Cas2 is a CRISPR-associated endoribonuclease, best known for helping microbes store fragments of foreign DNA as immune memory. The site considered here spans several of its strands and the adjoining helices and loops, and the binder was a nanobody.

The Cas2 sequence: MQTLVVYDIPSDKIRNRVAEACKDYGLDRIQWSAFLGELTHNRRGELALRLRRTLGREDGSIHIYPICDKDFGLRTEIGTLDPSRLARKGEGEGDTGEDPAAAGRA

The starting nanobody: EVQLVESGGGLVQAGGSLRLSCAASGFTISDFNTYWYRQAPGKEREWVAAILISGLTLYADSVKGRFTISRDNSKNTVYLQMNSLKPEDTAVYYCNVVRFPDDRHKIDYWGQGTQVTVSS

All structures and changes in binding described here were computed, not measured. Residues are numbered sequentially along each chain, not by an antibody scheme.

In the starting model, the nanobody's CDR3 laid Phe100 across Cas2 residues Arg29 to Trp32 and paired Asp103 with the target's Arg15. From CDR2, Ser54 hydrogen-bonded to Cas2 Asp28, and Leu58 rested on Cas2 Phe72.

Round 1 combined Y35K, I53E and K106R, which were predicted to stabilize the complex. In CDR1, Tyr35 had only grazed the target's Ile30 and Glu77, whereas lysine formed a salt bridge with Glu77. In CDR3, Lys106 had brushed Cas2 Trp32, and arginine settled against Cas2 Leu81. Glu53 in CDR2 brought a negative charge near the target's Asp28, a possible cost. The pose also shifted, letting the nanobody's Asp103 hydrogen-bond to Cas2 Tyr7. No one substitution can take the credit, and all three were carried forward.

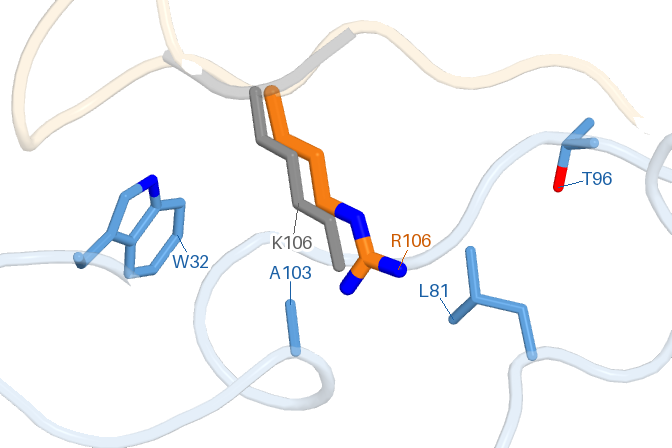
K106R, with the old side chain in gray, the new one in orange, and Cas2 Trp32, Leu81 and Thr96 in blue. Only one of the repeated predictions is pictured each time, with dashes for its possible hydrogen bonds; the text counts only contacts that most of the models share.

Round 2 tried E53D, L56Y and D108N, and the predicted interface was far worse than that of the best design so far. Leu56 in CDR2 had nestled against the target's Gln2 and Leu36, Glu53 had sat near its Asp28, and Asp108 in CDR3 had made only glancing contact. Tyrosine may have been too bulky at position 56, but the variant gave no reliable pose to check.

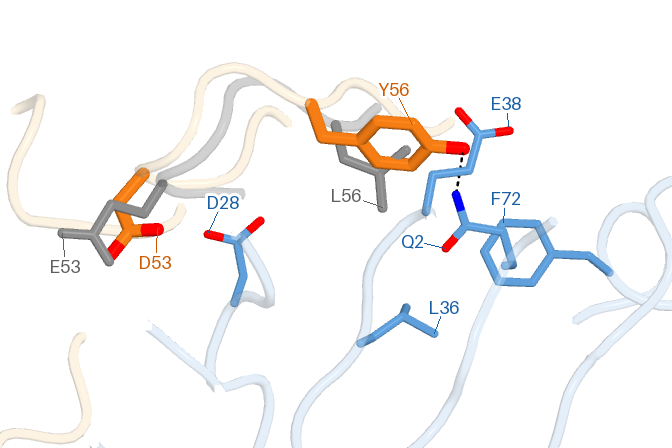
L56Y and E53D near Cas2 Gln2, Asp28 and Leu36.

Round 3 brought L56V, D102N and D108E, which seemed unfavorable to predicted binding. The shorter Val56 gave up leucine's packing on Cas2 Gln2 and Leu36, and the nanobody's Tyr37 slipped off the target's Thr80. In CDR3, Asn102 and Glu108 stayed as peripheral as the aspartates they replaced, so apparently nothing made up for the lost packing.

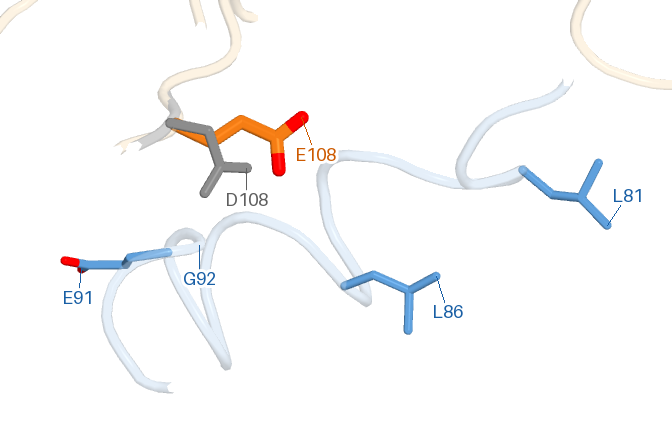
D108E near Cas2 Leu81, Leu86 and Glu91.

Round 4 made a single substitution, D108I, which strongly stabilized the modelled complex. Aspartate had hardly reached the target's Leu81 and Leu86, but isoleucine packed directly against Leu81. As the pose adjusted, the nanobody's Val98 joined it there and Arg106 came to rest on Cas2 Trp32. A hydrophobic side chain probably suited this leucine better than a carboxylate, which is costly to take out of water. Ile108 was kept.

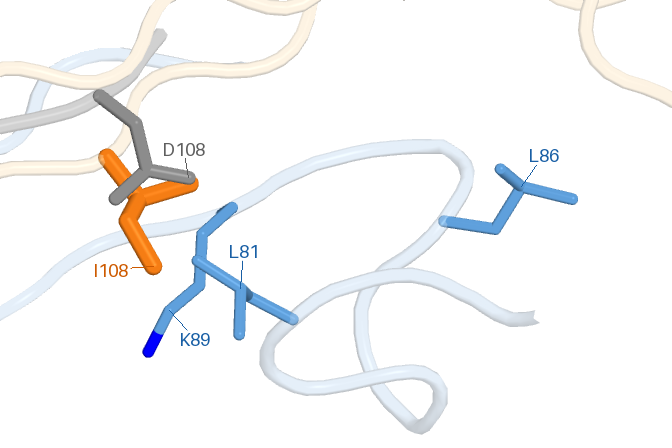
D108I beside Cas2 Leu81, Leu86 and Lys89.

Round 5 tested F100Y, and the computed interface was likely worse than that of the best design so far. Tyrosine still lay across Cas2 Arg29 to Trp32 but lost phenylalanine's contact with Leu81. The nanobody also moved, separating its Asp103 from the target's Tyr7 and breaking its salt bridge to Arg29. Making room for one hydroxyl group seems to have disturbed a neighboring polar network.

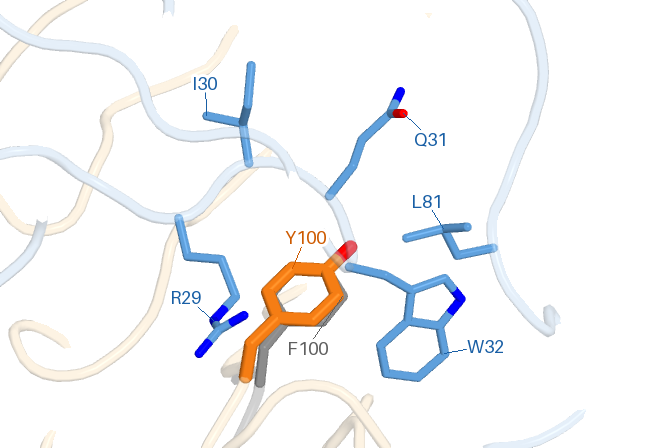
F100Y against Cas2 Arg29, Ile30, Gln31, Trp32 and Leu81.

Round 6 grouped F100Y with R106S and I108Q, a combination that appeared to weaken binding in the model. Tyr100 again lacked the contact with Cas2 Leu81. Serine fell short of arginine's packing on the target's Trp32 and Leu81, and Gln108 only skimmed that leucine. With the nanobody's Val98 also letting go, the loss of packing around Leu81 is a plausible explanation.

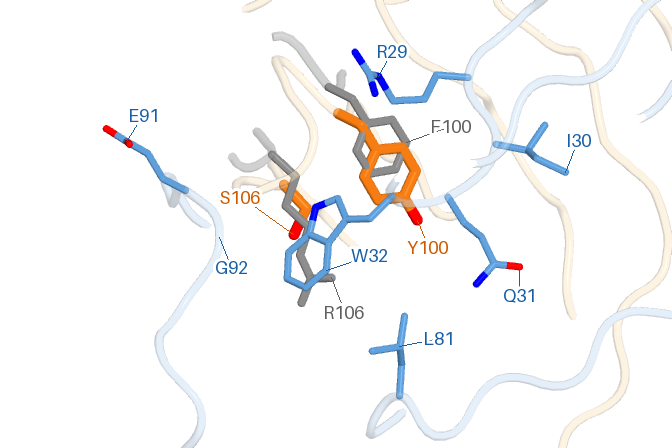
F100Y and R106S with Cas2 Arg29 to Trp32 and Leu81.

Round 7 introduced L58I, Y59F and Y109S, which were predicted to destabilize the complex severely. Leu58 had leaned on the target's Phe72 and Arg75, while its neighbor Tyr59 had no lasting contact and Tyr109 in CDR3 just reached Cas2 Thr96. No dependable pose emerged. Isoleucine's different branching may have fitted poorly, or the tyrosines may have supported the nanobody's own structure.

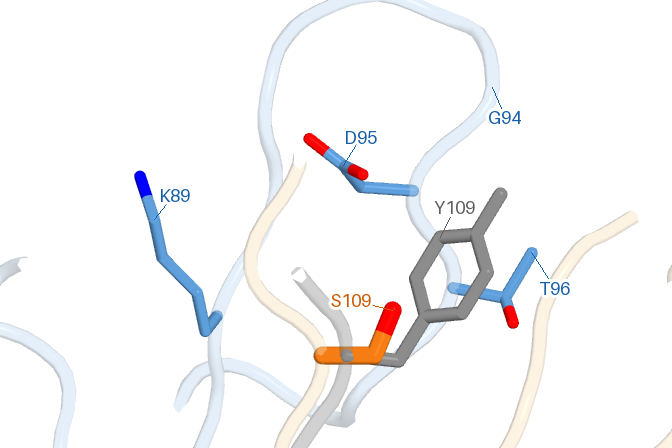
Y109S, laid onto the earlier design's pose, near Cas2 Gly94, Asp95 and Thr96.

Round 8 applied L52M, Y59A and R106K, leaving a predicted interface far poorer than that of the best design so far. Leu52 in CDR2 had packed against Cas2 Asp28, and Arg106 against Cas2 Trp32 and Leu81. Both contacts were put at risk, and alanine removed a large ring at position 59, but the variant could not be placed with confidence and the cause stayed open.

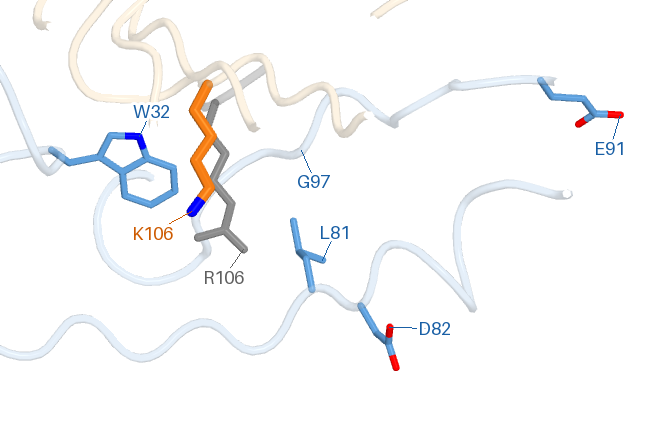
R106K near Cas2 Trp32, Leu81 and Asp82.

Round 9 combined E53D, P101L and Y109W, which looked highly unfavorable to predicted binding. Trp109 gained packing on Cas2 Gly92 to Gly94, while Leu101 lost proline's faint contacts. Asp53 kept the like charge beside the target's Asp28 without Glu53's backbone hydrogen bond to it. As in round 5, the nanobody's Asp103 lost its links to Cas2 Tyr7 and Arg29, so the new packing may have been outweighed by losses elsewhere.

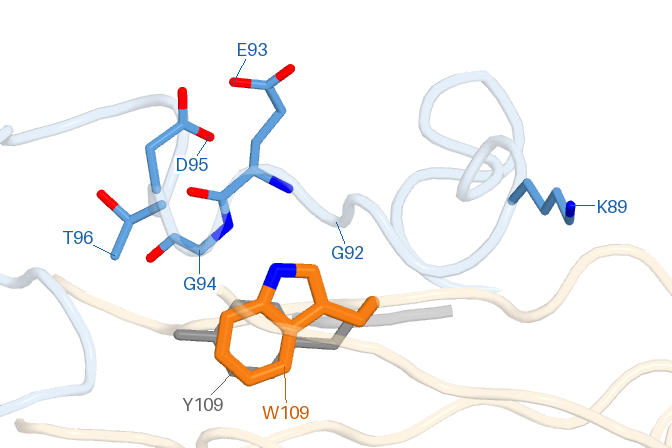
Y109W alongside Cas2 Gly92, Glu93 and Gly94.

Round 10 tried L56Y, D103T and Y109N, which greatly destabilized the computed complex. Asp103 had formed salt bridges with the target's Arg15 and Arg29, plus hydrogen bonds to its Tyr7 and the backbone of Ser33. Neutral threonine cannot make those salt bridges, so it is a natural suspect. With no trustworthy pose and two other substitutions present, that remains an inference.

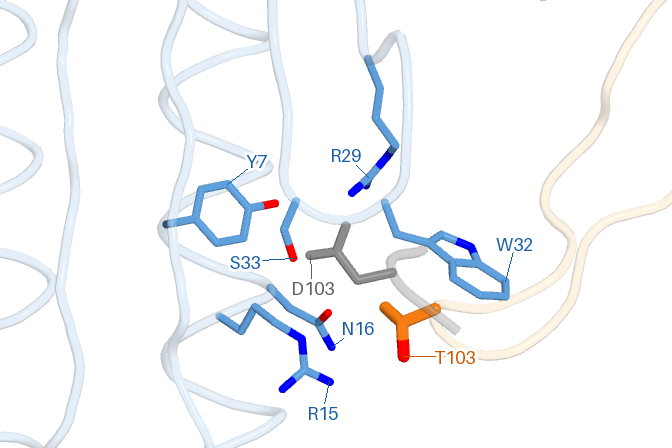
D103T, laid onto the earlier design's pose, among Cas2 Tyr7, Arg15, Arg29 and Ser33.

Round 11 tested L58E, V98I and D103R, and the modelled interface fell far below that of the best design so far. In the old pose, Arg103 would have faced Cas2 Arg15 and Arg29, inviting repulsion. Glu58 would have put a charge against the target's Phe72, and Ile98 more bulk against its Leu81. Any of these might explain why no convincing arrangement appeared.

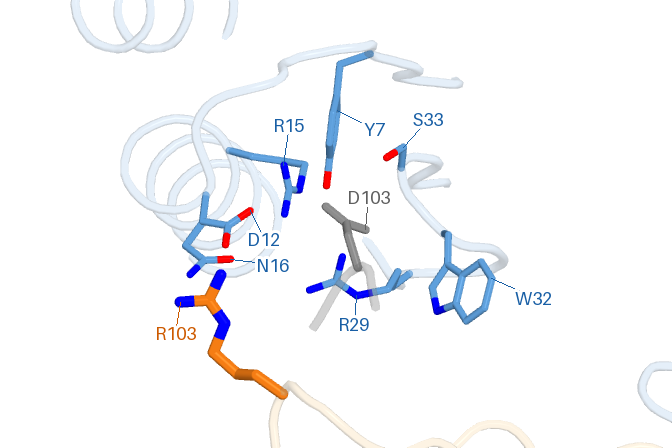
D103R, laid onto the earlier design's pose, among Cas2 Tyr7, Arg15 and Arg29.

Round 12 made only D102W, which appeared very damaging to predicted binding. Asp102 had lightly touched Cas2 Asn16, Arg29 and Trp32, yet the tryptophan variant had no reliable pose. Such slight contacts do not explain the result. Perhaps the large ring disturbed the loop between the nanobody's Phe100 and Asp103.

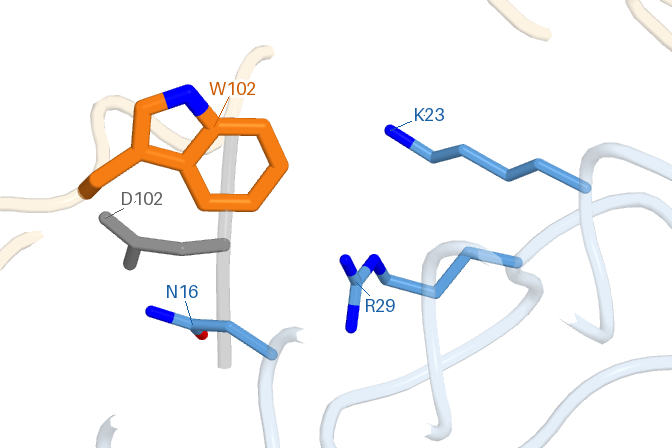
D102W, laid onto the earlier design's pose, near Cas2 Asn16, Lys23 and Arg29.

Round 13 brought L58T, F100Y and P101G, which were expected to destabilize the complex sharply. Threonine offered less hydrophobic surface to Cas2 Phe72 and Arg75, and F100Y had already fared poorly alone. Pro101 had scarcely met the target, but glycine may have loosened CDR3. The resulting pose was too uncertain to separate these effects.

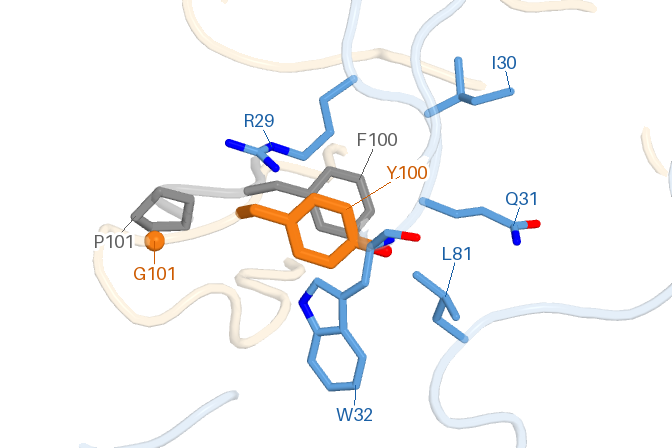
F100Y and P101G, laid onto the earlier design's pose, with Cas2 Arg29 to Trp32 and Leu81.

Round 14 introduced N33H, I107W and I108V, and the predicted interface was likely better than that of the best design so far. In CDR1, His33 kept asparagine's hydrogen bond to the backbone of Cas2 Arg29 and added packing on Asp28. In CDR3, Ile107 had merely brushed the target's Asp95, whereas tryptophan, with its broad ring and NH group, hydrogen-bonded to it and lay against Glu98 and Asp99.

Val108 held on to Cas2 Leu81, added Asp82 and Pro83, and hydrogen-bonded through its backbone to Ser84. The shift cost some contacts, including those of the nanobody's Val98 with Cas2 Leu81 and Arg106 with Cas2 Trp32, but the closer fit along the target's loop may have compensated. All three substitutions were carried forward.

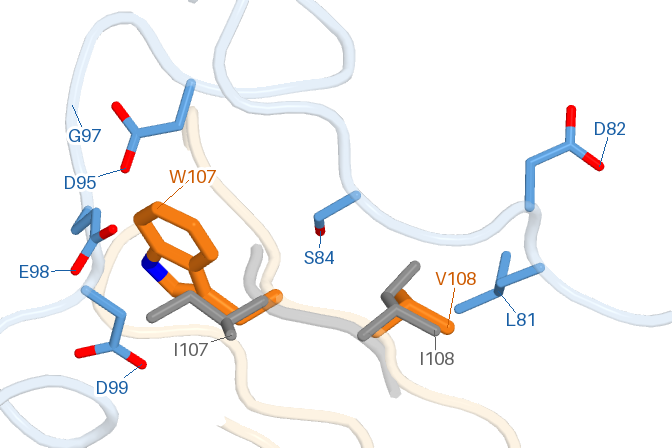
I107W and I108V, with the old binder laid onto the new pose, near Cas2 Leu81, Ser84, Asp95, Glu98 and Asp99.

Round 15 applied F32R, R104T and V108H, which seemed strongly unfavorable to modelled binding. Phe32 in CDR1 had no steady partner on the target, and Arg104 in CDR3 only grazed it. Val108 had fitted closely along Cas2 Leu81 to Ser84, where a larger, more polar histidine may have been hard to accommodate. No clear pose was available to confirm this.

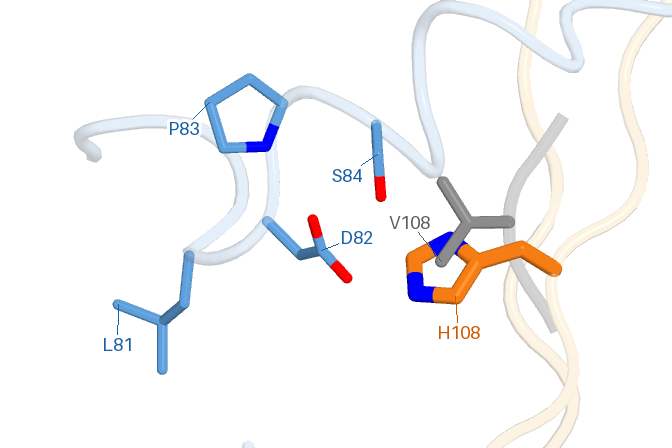
V108H beside Cas2 Leu81, Asp82, Pro83 and Ser84.

Round 16 combined H33N, W107I and V108E, which markedly destabilized the predicted complex. The two reversions gave up histidine's packing on Cas2 Asp28 and tryptophan's contacts with Asp95, Glu98 and Asp99. Glu108 barely reached the target's Leu81 and lost the bonds to Ser84, while the nanobody's Arg106 and Trp110 also lost contacts with that loop. New framework contacts from Arg45 and Trp47 were evidently not enough.

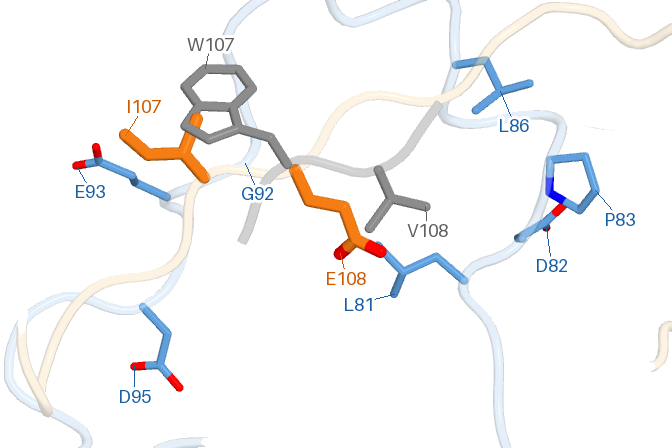
W107I and V108E near Cas2 Leu81, Asp82, Pro83 and Asp95.

Round 17 repeated D102W on the updated nanobody, and the computed interface was far worse than that of the best design so far. Asp102 had only skimmed Cas2 Arg29 and Trp32, and once more the variant found no credible pose. The repeat suggests a limit set by space or loop shape that the contacts do not reveal.

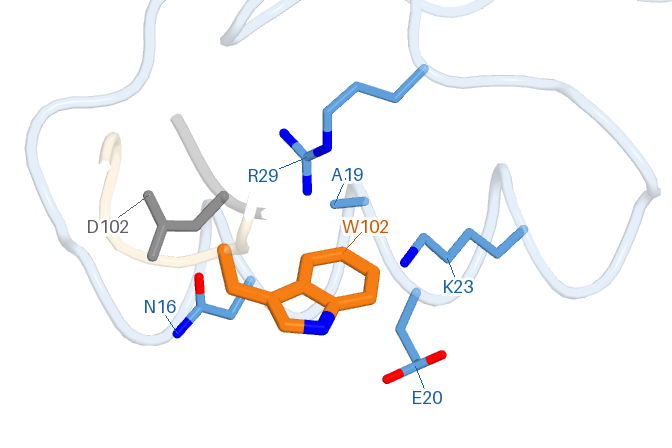
D102W near Cas2 Asn16, Lys23 and Arg29.

The best design overall came from round 14. It carried N33H, Y35K, I53E, K106R, I107W and D108V relative to the starting nanobody, and it was predicted to bind far better, with a confidently modelled interface.

Its sequence: EVQLVESGGGLVQAGGSLRLSCAASGFTISDFHTKWYRQAPGKEREWVAAILESGLTLYADSVKGRFTISRDNSKNTVYLQMNSLKPEDTAVYYCNVVRFPDDRHRWVYWGQGTQVTVSS

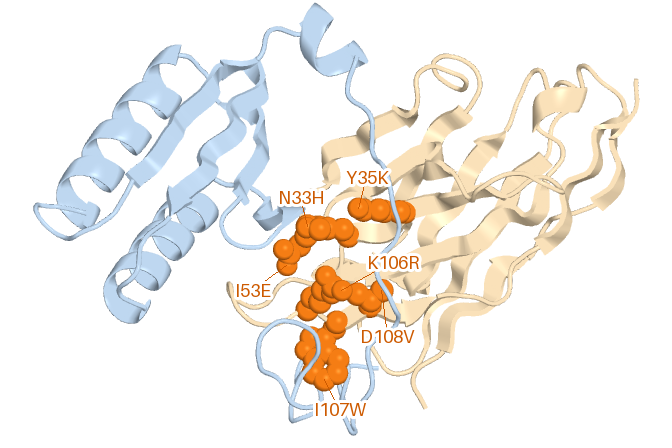
The whole final complex, with Cas2 in pale blue, the nanobody in pale orange, and side chains that differ from the start as orange spheres.

The predictions favor a binder whose CDR3 carries much of the interface. That means phenylalanine at 100 to cover Cas2 Arg29 to Trp32, aspartate at 103 to meet the target's Arg15, Arg29 and Tyr7, and isoleucine or valine at 108 to pack against its Leu81. Single substitutions support the choices at 100 and 108. Evidence from grouped substitutions also favors the nanobody's Lys35 opposite Cas2 Glu77, His33 beside Cas2 Asp28, Arg106 on Cas2 Leu81 and Trp107 along the target's acidic loop, with the CDR2 leucines at 52, 56 and 58 left in place.

The predictions argue against tyrosine at binder position 100 and tryptophan at 102 and, less directly, against a polar or charged side chain at 108 or losing the negative charge at 103. Extra contact at the edge of the site appears worthwhile only when the nanobody's Phe100 and Asp103 stay seated.